Editing a minibinder against a Salinadaptatus halalkaliphilus protein

The starting design is a 69-residue minibinder that lays its second strand along a strand of the target and rests its second helix on the neighbouring helical surface. The target is a halobacterial output domain-containing protein from Salinadaptatus halalkaliphilus, possibly a single domain of it. All structures and outcomes here are computed, with no binding measurements behind them.

Target sequence: MSDPTESQSHTTTRPISERVIRAVASHEGRDPLDLEPPLYDAINPESLDALFKQDTVDGRLTFEWQGYRIDVTADGSVDLTKR

Starting design: SFRRIFERLRRFFRRLGFDFDIEVDDDTITFTLTAKGNASKKNTKDVVRAVALVILNIAEIIRRRRRRR

Modelled complex:
Amino acid sequence: MSDPTESQSHTTTRPISERVIRAVASHEGRDPLDLEPPLYDAINPESLDALFKQDTVDGRLTFEWQGYRIDVTADGSVDLTKR
Amino acid sequence: SFRRIFERLRRFFRRLGFDFDIEVDDDTITFTLTAKGNASKKNTKDVVRAVALVILNIAEIIRRRRRRR
Repeated sequence: MSDPTESQSHTTTRPISERVIRAVASHEGRDPLDLEPPLYDAINPESLDALFKQDTVDGRLTFEWQGYRIDVTADGSVDLTKR
Repeated sequence: SFRRIFERLRRFFRRLGFDFDIEVDDDTITFTLTAKGNASKKNTKDVVRAVALVILNIAEIIRRRRRRR
């Protein structure tokens, strides 16, 4: 598991797709790399990231993966509801 | 204007299992995209990609308008 003491030394924002993966992994108590099926089975990660890349966008996306309903908003929040 | 295109997209995505709303107000694109229980995995990939492209193109139009004033 990643150590929470790591410094913020890279880009200032984490991609939305990565936030989704980490949210599900945390809820499952699993390593993000071990999630099956992978995120790209449900949604194209590049398209997911592109939806929210522009600072002129305010929006919300809802989709399903890993038995969760996943709600993503433009402020970068990810909300999970077990289905 | 974008209104006719958005209405056609809304109807089309509904048939693929998605509720889609989009509004463009001056400098802001506001959208919601919600997968319904009948949305297939394939259609999810296609719809999300299509919406991402629509938003990108609108954002570019907004940027060009800002640069032309």

On the binder strand, Ile29, Phe31, Leu33 and Ala35 form a ladder of backbone hydrogen bonds with target Thr56, Asp58, Arg60 and Thr62. On the binder helix, Val48, Val51 and Ala52 gather around target Leu51, while binder Lys41 forms a salt bridge with target Asp41. Each round edits the running best, which at first is this design.

1. Alanine 52, on the binder helix against target Ala50 and Leu51, is changed to histidine. Predicted affinity is far lower, and the edit is dropped. His52 meets the same two residues, but binder Val48 now reaches target Leu61 and binder Ala59 leaves target Gln54. The ring probably needs more room than this site offers and shifts the helix.

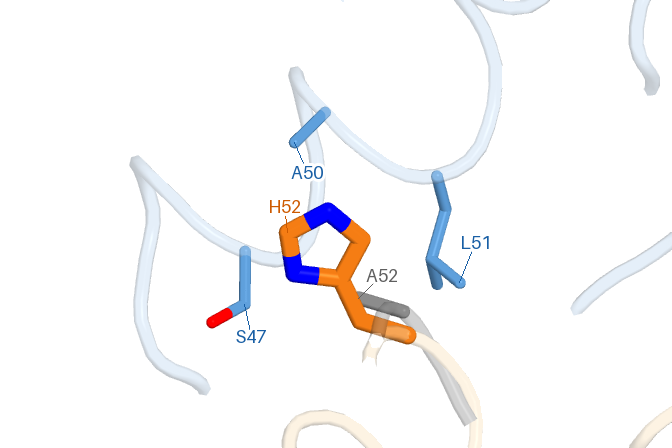
Alanine 52 to histidine near target Ser47, Ala50 and Leu51, with the old side chain gray, the new one orange and target residues blue. Each close-up shows one of several predicted models, with close polar atoms joined by dashes; a bond that most other predictions lack is treated as absent in the text.

2. The edit is phenylalanine 31 to arginine. The phenyl ring lies against target Leu51, Phe52, Val57 and Gly59, and its backbone pairs with Asp58 and Arg60. The variant is much less likely to bind, by the model, and is set aside. No reliable arrangement of the complex emerges, plausibly because a charged group is costly to bury in a nonpolar pocket.

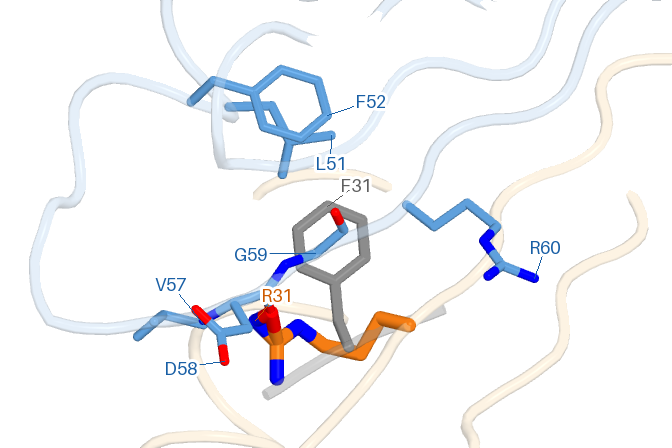
Phenylalanine 31 to arginine, with target Leu51, Phe52 and Val57 to Arg60.

3. The same pocket receives another edit, phenylalanine 31 to tyrosine, which adds a hydroxyl to the ring beside target Leu51 and Phe52. This is predicted to impair binding, so phenylalanine stays. Tyr31 keeps the strand pairing and hydrogen-bonds to the backbone of target Leu51, but loses contact with Phe52. The new bond may not repay the lost packing and the cost of taking the hydroxyl out of water.

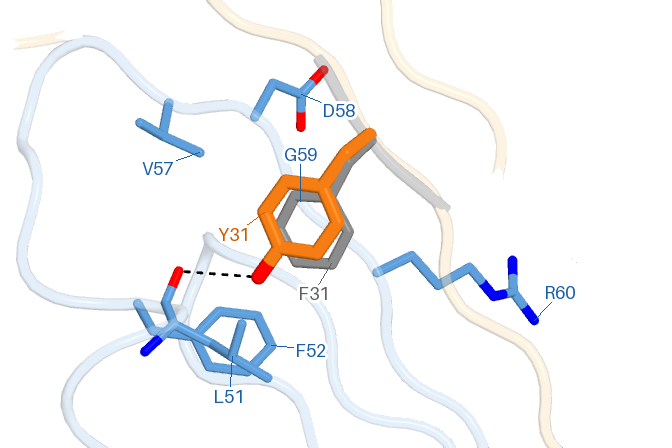
Phenylalanine 31 to tyrosine, with target Leu51, Phe52 and Val57 to Arg60.

4. Isoleucine 29, which leans on target Val57 and pairs through its backbone with Thr56 and Asp58, is changed to arginine. The edit is predicted to be strongly deleterious and is discarded. The binder cannot be placed with confidence, so its new contacts are unknown. A long, charged side chain is presumably a poor partner for the target's valine.

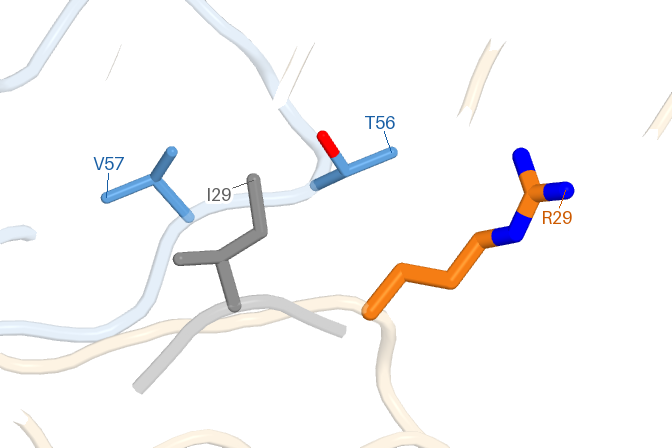
Isoleucine 29 to arginine, laid onto the earlier design's pose beside target Thr56 and Val57.

5. The edit valine 48 to isoleucine adds one carbon to a helix residue nestled against target Ile43, Ser47 and Leu51. The variant is far inferior by the score, and valine is retained. Ile48 keeps target Ile43 and reaches Leu61, but gives up Ser47 and Leu51. Binder Val51 and Ala52 also leave target Leu51, and the salt bridge breaks, although binder Phe31 and Ile55 gain contacts. The extra bulk seems to reseat the helix.

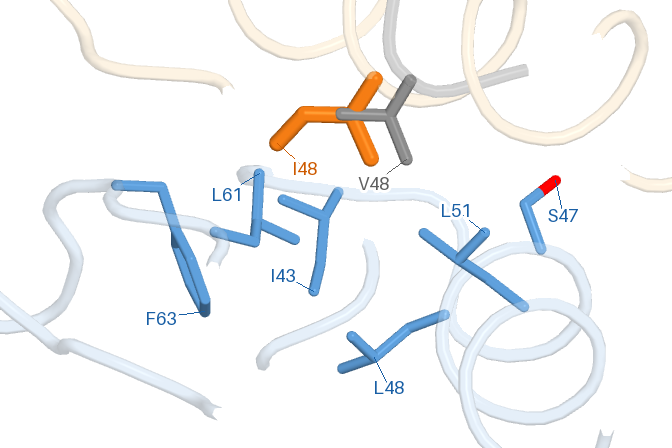
Valine 48 to isoleucine among target Ile43, Ser47, Leu48, Leu51, Leu61 and Phe63.

6. This round combines leucine 33 to alanine with alanine 52 to leucine. The old leucine covers target Leu61, and the old alanine meets target Ala50 and Leu51. Predicted affinity is much lower, and neither edit is kept. Ala33 preserves its backbone bonds but no longer reaches target Leu61, while Leu52 spreads onto target Ser47 and binder Val48 loses target Leu51. A gap at one site, crowding at the other, or both could be responsible.

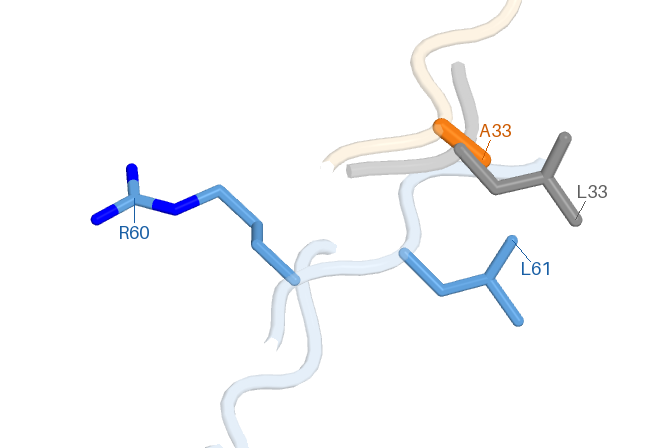
Leucine 33 to alanine beside target Arg60 and Leu61.

7. The edit isoleucine 29 to valine trims one carbon from the side chain resting on target Val57. It is predicted to improve binding, and the variant becomes the running best. Val29 keeps the same partners. Elsewhere, binder Thr30 gains target Asp58 and binder Ile55 gains target Leu51 and Val57, while binder Val48 and Val51 lose some packing. The shorter side chain may let the binder settle differently, but these mixed changes give no clear explanation.

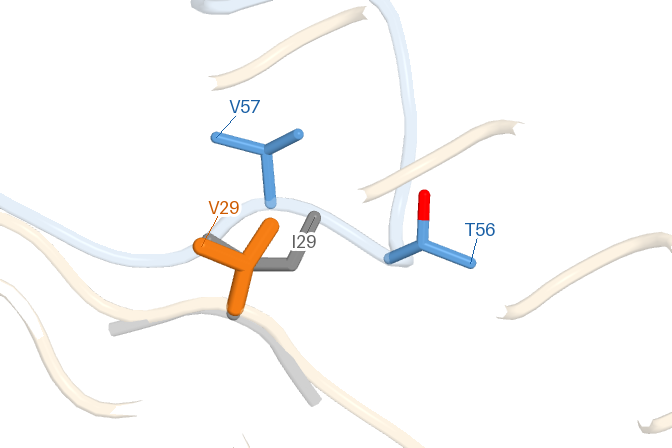
Isoleucine 29 to valine beside target Thr56 and Val57.

8. Arginine 66, near the end of the binder helix and only grazing target Thr56, is changed to lysine. The edit is predicted to be neutral, leaving the running best as it is. Lys66 has no lasting contact with the target, and binder Lys45 loses its packing against target Asp41. A swap that preserves charge at the fringe probably has little to disturb.

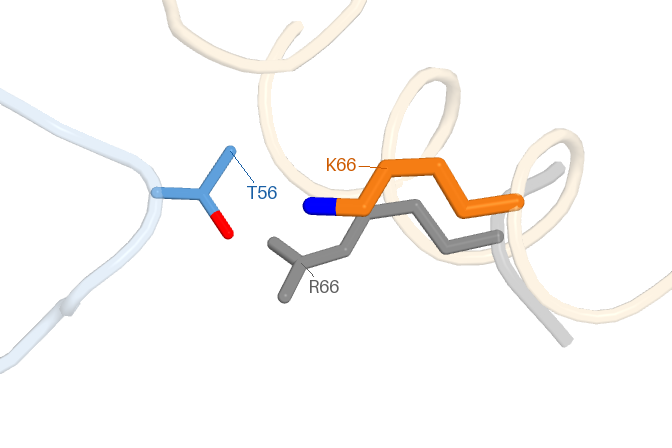
Arginine 66 to lysine near target Thr56.

9. The edit is alanine 59 to valine, at a helix position that now just brushes target Thr56 and Val57. The variant is less likely to bind, by the model, and is not kept. Val59 makes only faint contact with target Gln54, Thr56 and Val57, while binder Val29 loses target Val57 and binder Arg63 loses its packing against target Thr56. The branched side chain may nudge this target loop away from its other partners.

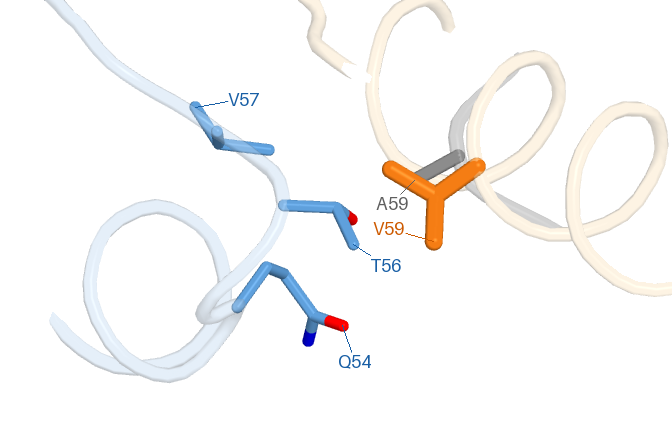
Alanine 59 to valine near target Gln54, Thr56 and Val57.

10. Two helix edits come together, lysine 41 to leucine and arginine 63 to serine. The lysine forms the salt bridge with target Asp41, and the arginine hydrogen-bonds to target Gln54 and lies against Thr56. Predicted affinity is lower, so both are dropped. Leu41 trades the salt bridge for contact with target Ala42, and Ser63 scarcely reaches target Thr56. Either lost polar interaction could account for the decline.

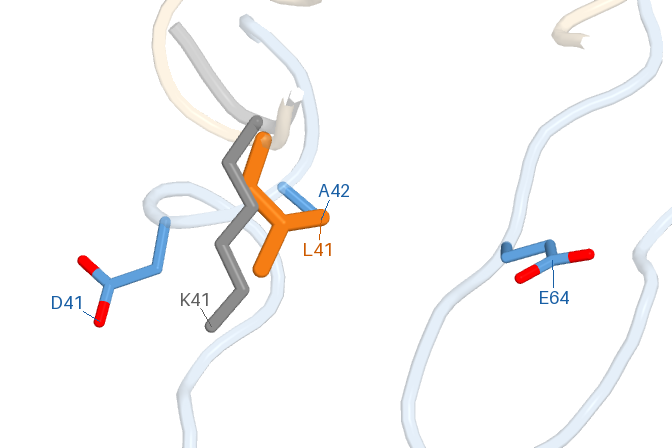
Lysine 41 to leucine near target Asp41, Ala42 and Glu64.

11. Phenylalanine 31, which occupies the pocket by target Leu51 and Phe52 and pairs with Asp58 and Arg60, is changed to proline. This is predicted to impair binding severely, and the edit is rejected. The model finds no dependable placement for the binder. Proline lacks the backbone NH used in strand pairing and is too small to replace the phenyl ring, so it probably undermines both roles.

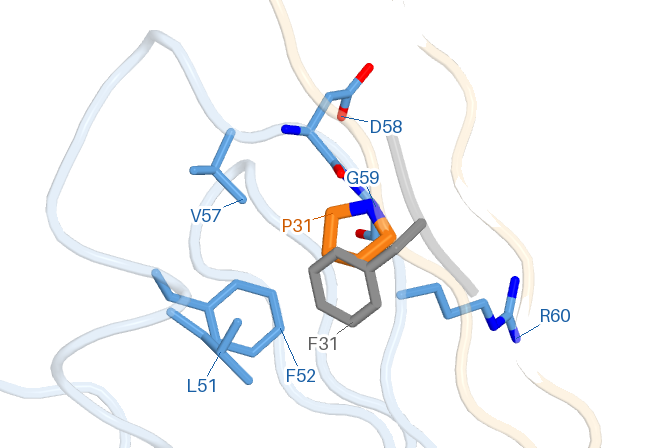
Phenylalanine 31 to proline, laid onto the earlier design's pose by target Leu51, Phe52 and Val57 to Arg60.

12. This round pairs phenylalanine 31 to tryptophan with alanine 35 to isoleucine. The phenyl ring touches target Leu51, Phe52, Val57 and Gly59, whereas the alanine offers only backbone bonding to target Thr62. Predicted affinity is higher, and both edits join Val29 in the running best. Trp31 exchanges target Val57 for packing against Arg60 and Leu61, and Ile35 reaches target Ile43, Leu61 and Phe63. Both keep their strand pairing. Binder Val48 and Val51 regain target Leu51, though binder Val29 loses its bond to target Thr56. Fuller coverage of nonpolar surface is the likely benefit, but neither edit can be credited alone.

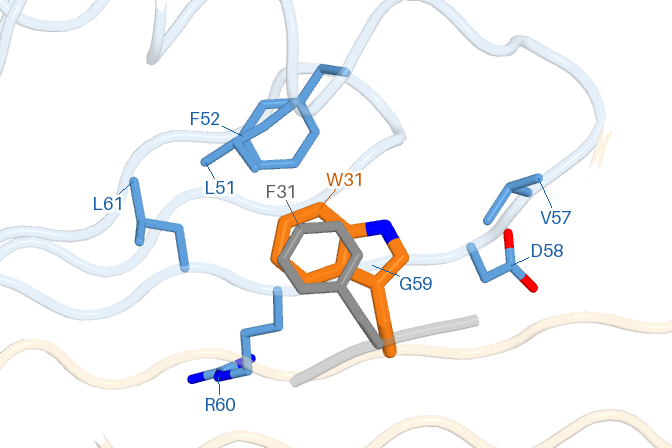
Phenylalanine 31 to tryptophan, with target Leu51, Phe52 and Val57 to Leu61.

13. The edits are threonine 32 to valine and alanine 52 to valine. The threonine only skims target Arg60, and the alanine sits against target Ala50 and Leu51. The pair is predicted to be highly deleterious and is discarded. Both valines keep the old partners, and binder Leu56 gains target Gln54, so the contacts do not explain the drop. Crowding at position 52 would fit rounds 1 and 6, though the strand edit may contribute.

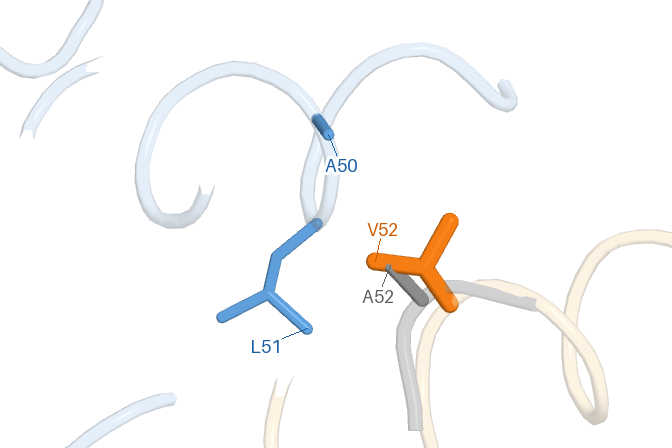
Alanine 52 to valine beside target Ala50 and Leu51.

14. Here tryptophan 31 to proline accompanies lysine 45 to histidine. The tryptophan spans target Leu51, Phe52 and Gly59 to Leu61, while the lysine by now has no persistent target partner. The variant is far inferior by the score, and the running best stands. No trustworthy complex is obtained. Given round 11, proline alone could explain this, leaving the effect of His45 unknown.

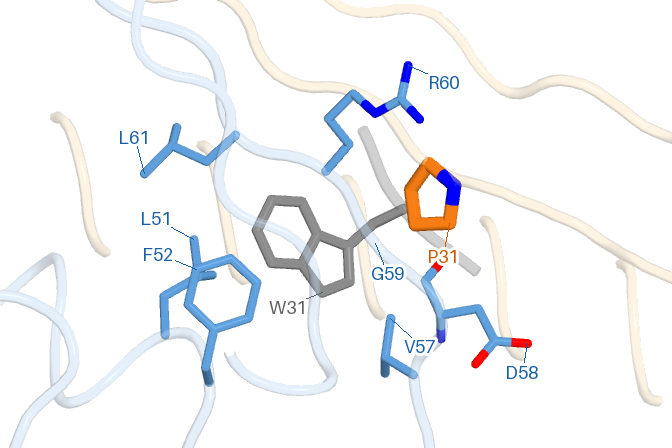
Tryptophan 31 to proline, with target Leu51, Phe52 and Val57 to Leu61.

15. The edit tryptophan 31 to proline now comes with glycine 37 to proline. The tryptophan fills the pocket and pairs with target Asp58 and Arg60, while the glycine lies in a binder loop without stable target contact. By the model, this variant is much less likely to bind, and it is dropped. Its position on the target is uncertain. Disruption at position 31 is the probable cause, masking any effect of stiffening the loop.

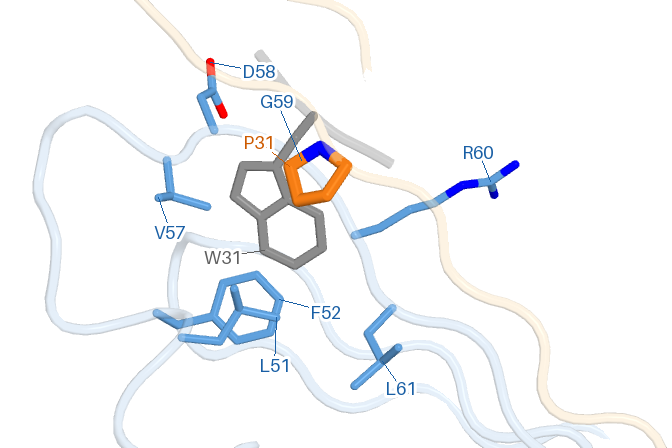
Tryptophan 31 to proline near target Leu51, Phe52 and Val57 to Leu61.

16. The edits leucine 56 to glutamate and alanine 59 to valine both face target Gln54, which the leucine touches lightly and the alanine more fully. Predicted affinity is about the same, so neither is adopted. Glu56 and Val59 repeat the old contacts, suggesting some tolerance at this edge. Valine 59 was unfavorable in round 9, and either the accompanying glutamate or the altered running best might explain the difference.

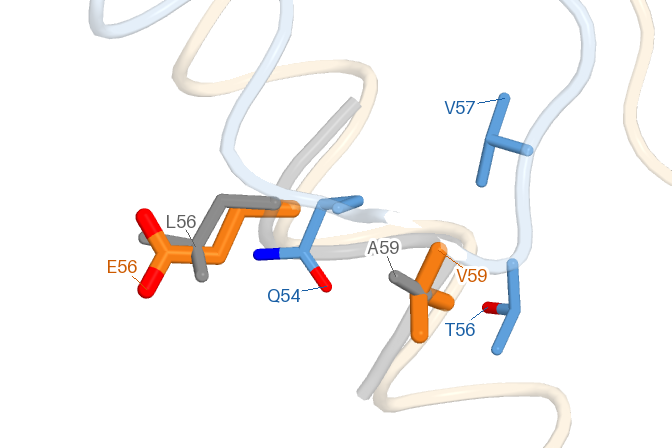
Alanine 59 to valine and leucine 56 to glutamate near target Gln54, Thr56 and Val57.

17. This round joins isoleucine 35 to phenylalanine with alanine 52 to asparagine. The isoleucine covers target Ile43, Leu61 and Phe63, and the alanine abuts target Ala50 and Leu51. Together the edits are predicted to impair binding greatly, and both are rejected. Without a reliable pose, new contacts cannot be read. The rigid ring may overfill its site, or asparagine may be too large and polar for position 52.

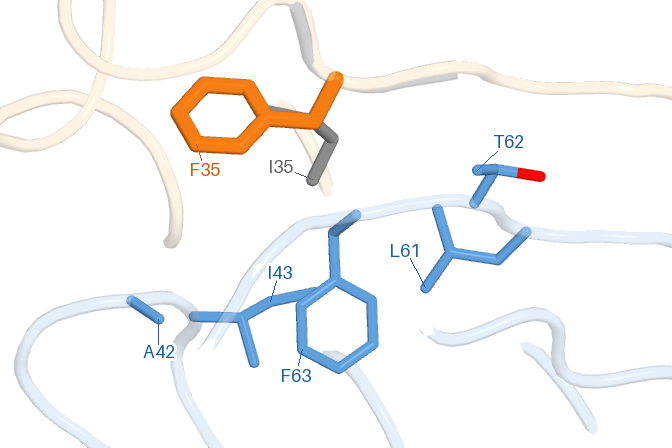
Isoleucine 35 to phenylalanine among target Ala42, Ile43, Leu61, Thr62 and Phe63.

18. The edits are valine 29 to isoleucine, beside target Val57, and lysine 41 to valine, at the salt bridge with target Asp41. The variant is inferior by the score and is not carried forward. Ile29 keeps the same contacts, but Val41 only grazes target Tyr40 and Asp41, and binder Ala59 leaves target Gln54. Both edits may cost something, since one reverses round 7 and the other removes the charge pair also lost in round 10.

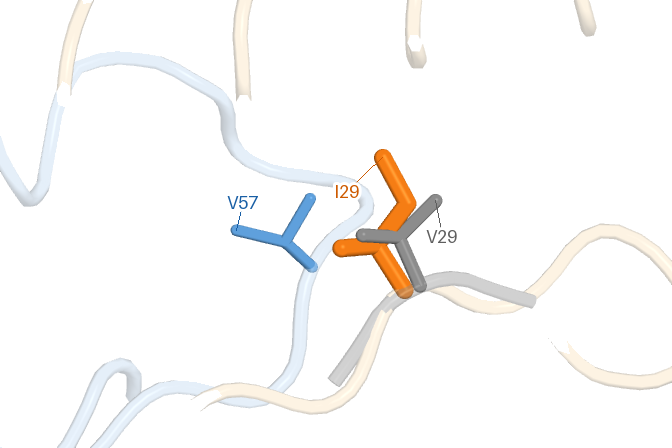
Valine 29 to isoleucine beside target Val57.

19. The edit tryptophan 31 to proline is made alone, replacing the ring that lies against target Leu51, Phe52 and Gly59 to Leu61. Predicted affinity is far lower, and tryptophan stays. The model settles on no convincing complex. Proline thus needs no companion edit to cause a drop like those of rounds 14 and 15, probably because it both empties the pocket and interrupts strand pairing.

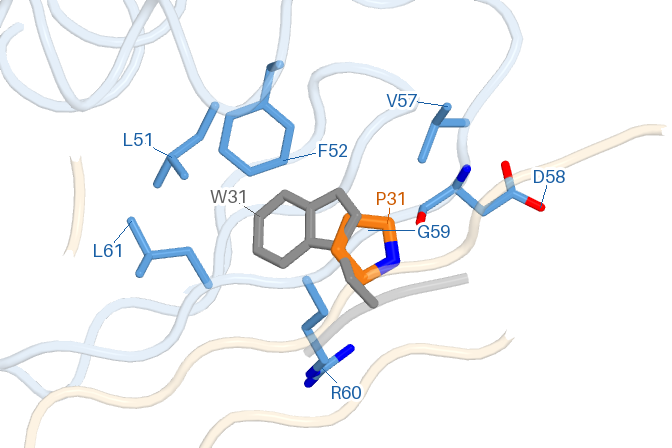
Tryptophan 31 to proline, laid onto the earlier design's pose by target Leu51, Phe52 and Val57 to Leu61.

The best design overall comes from round 12 and carries isoleucine 29 to valine, phenylalanine 31 to tryptophan and alanine 35 to isoleucine. It is far superior to the start by the score, and its interface is predicted with confidence.

Final design: SFRRIFERLRRFFRRLGFDFDIEVDDDTVTWTLTIKGNASKKNTKDVVRAVALVILNIAEIIRRRRRRR

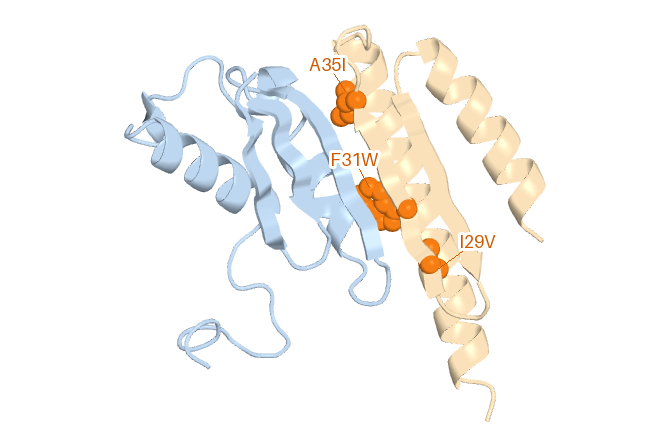
The whole final complex, with the target pale blue, the binder pale orange and side chains that differ from the start as orange spheres.

For this target, the predictions favor a binder strand that pairs with the backbone of target Asp58, Arg60 and Thr62 and presents a row of nonpolar side chains. The preferred row has a compact valine at 29 against target Val57, a large aromatic at 31 against target Leu51 and Phe52, leucine at 33 over target Leu61, and isoleucine at 35 against target Ile43, Leu61 and Phe63. Support for Trp31 and Ile35 applies to them as a pair.

On the binder helix, the predictions favor modest side chains around target Leu51, particularly valine at 48 and alanine at 52. They also appear to favor lysine at 41 opposite target Asp41, although it is never edited alone. Binder positions 56 and 66 seem more forgiving, and position 59 depends on context. The edits to avoid are arginine at 29 or 31, proline or tyrosine at 31, and added bulk at 48 or 52.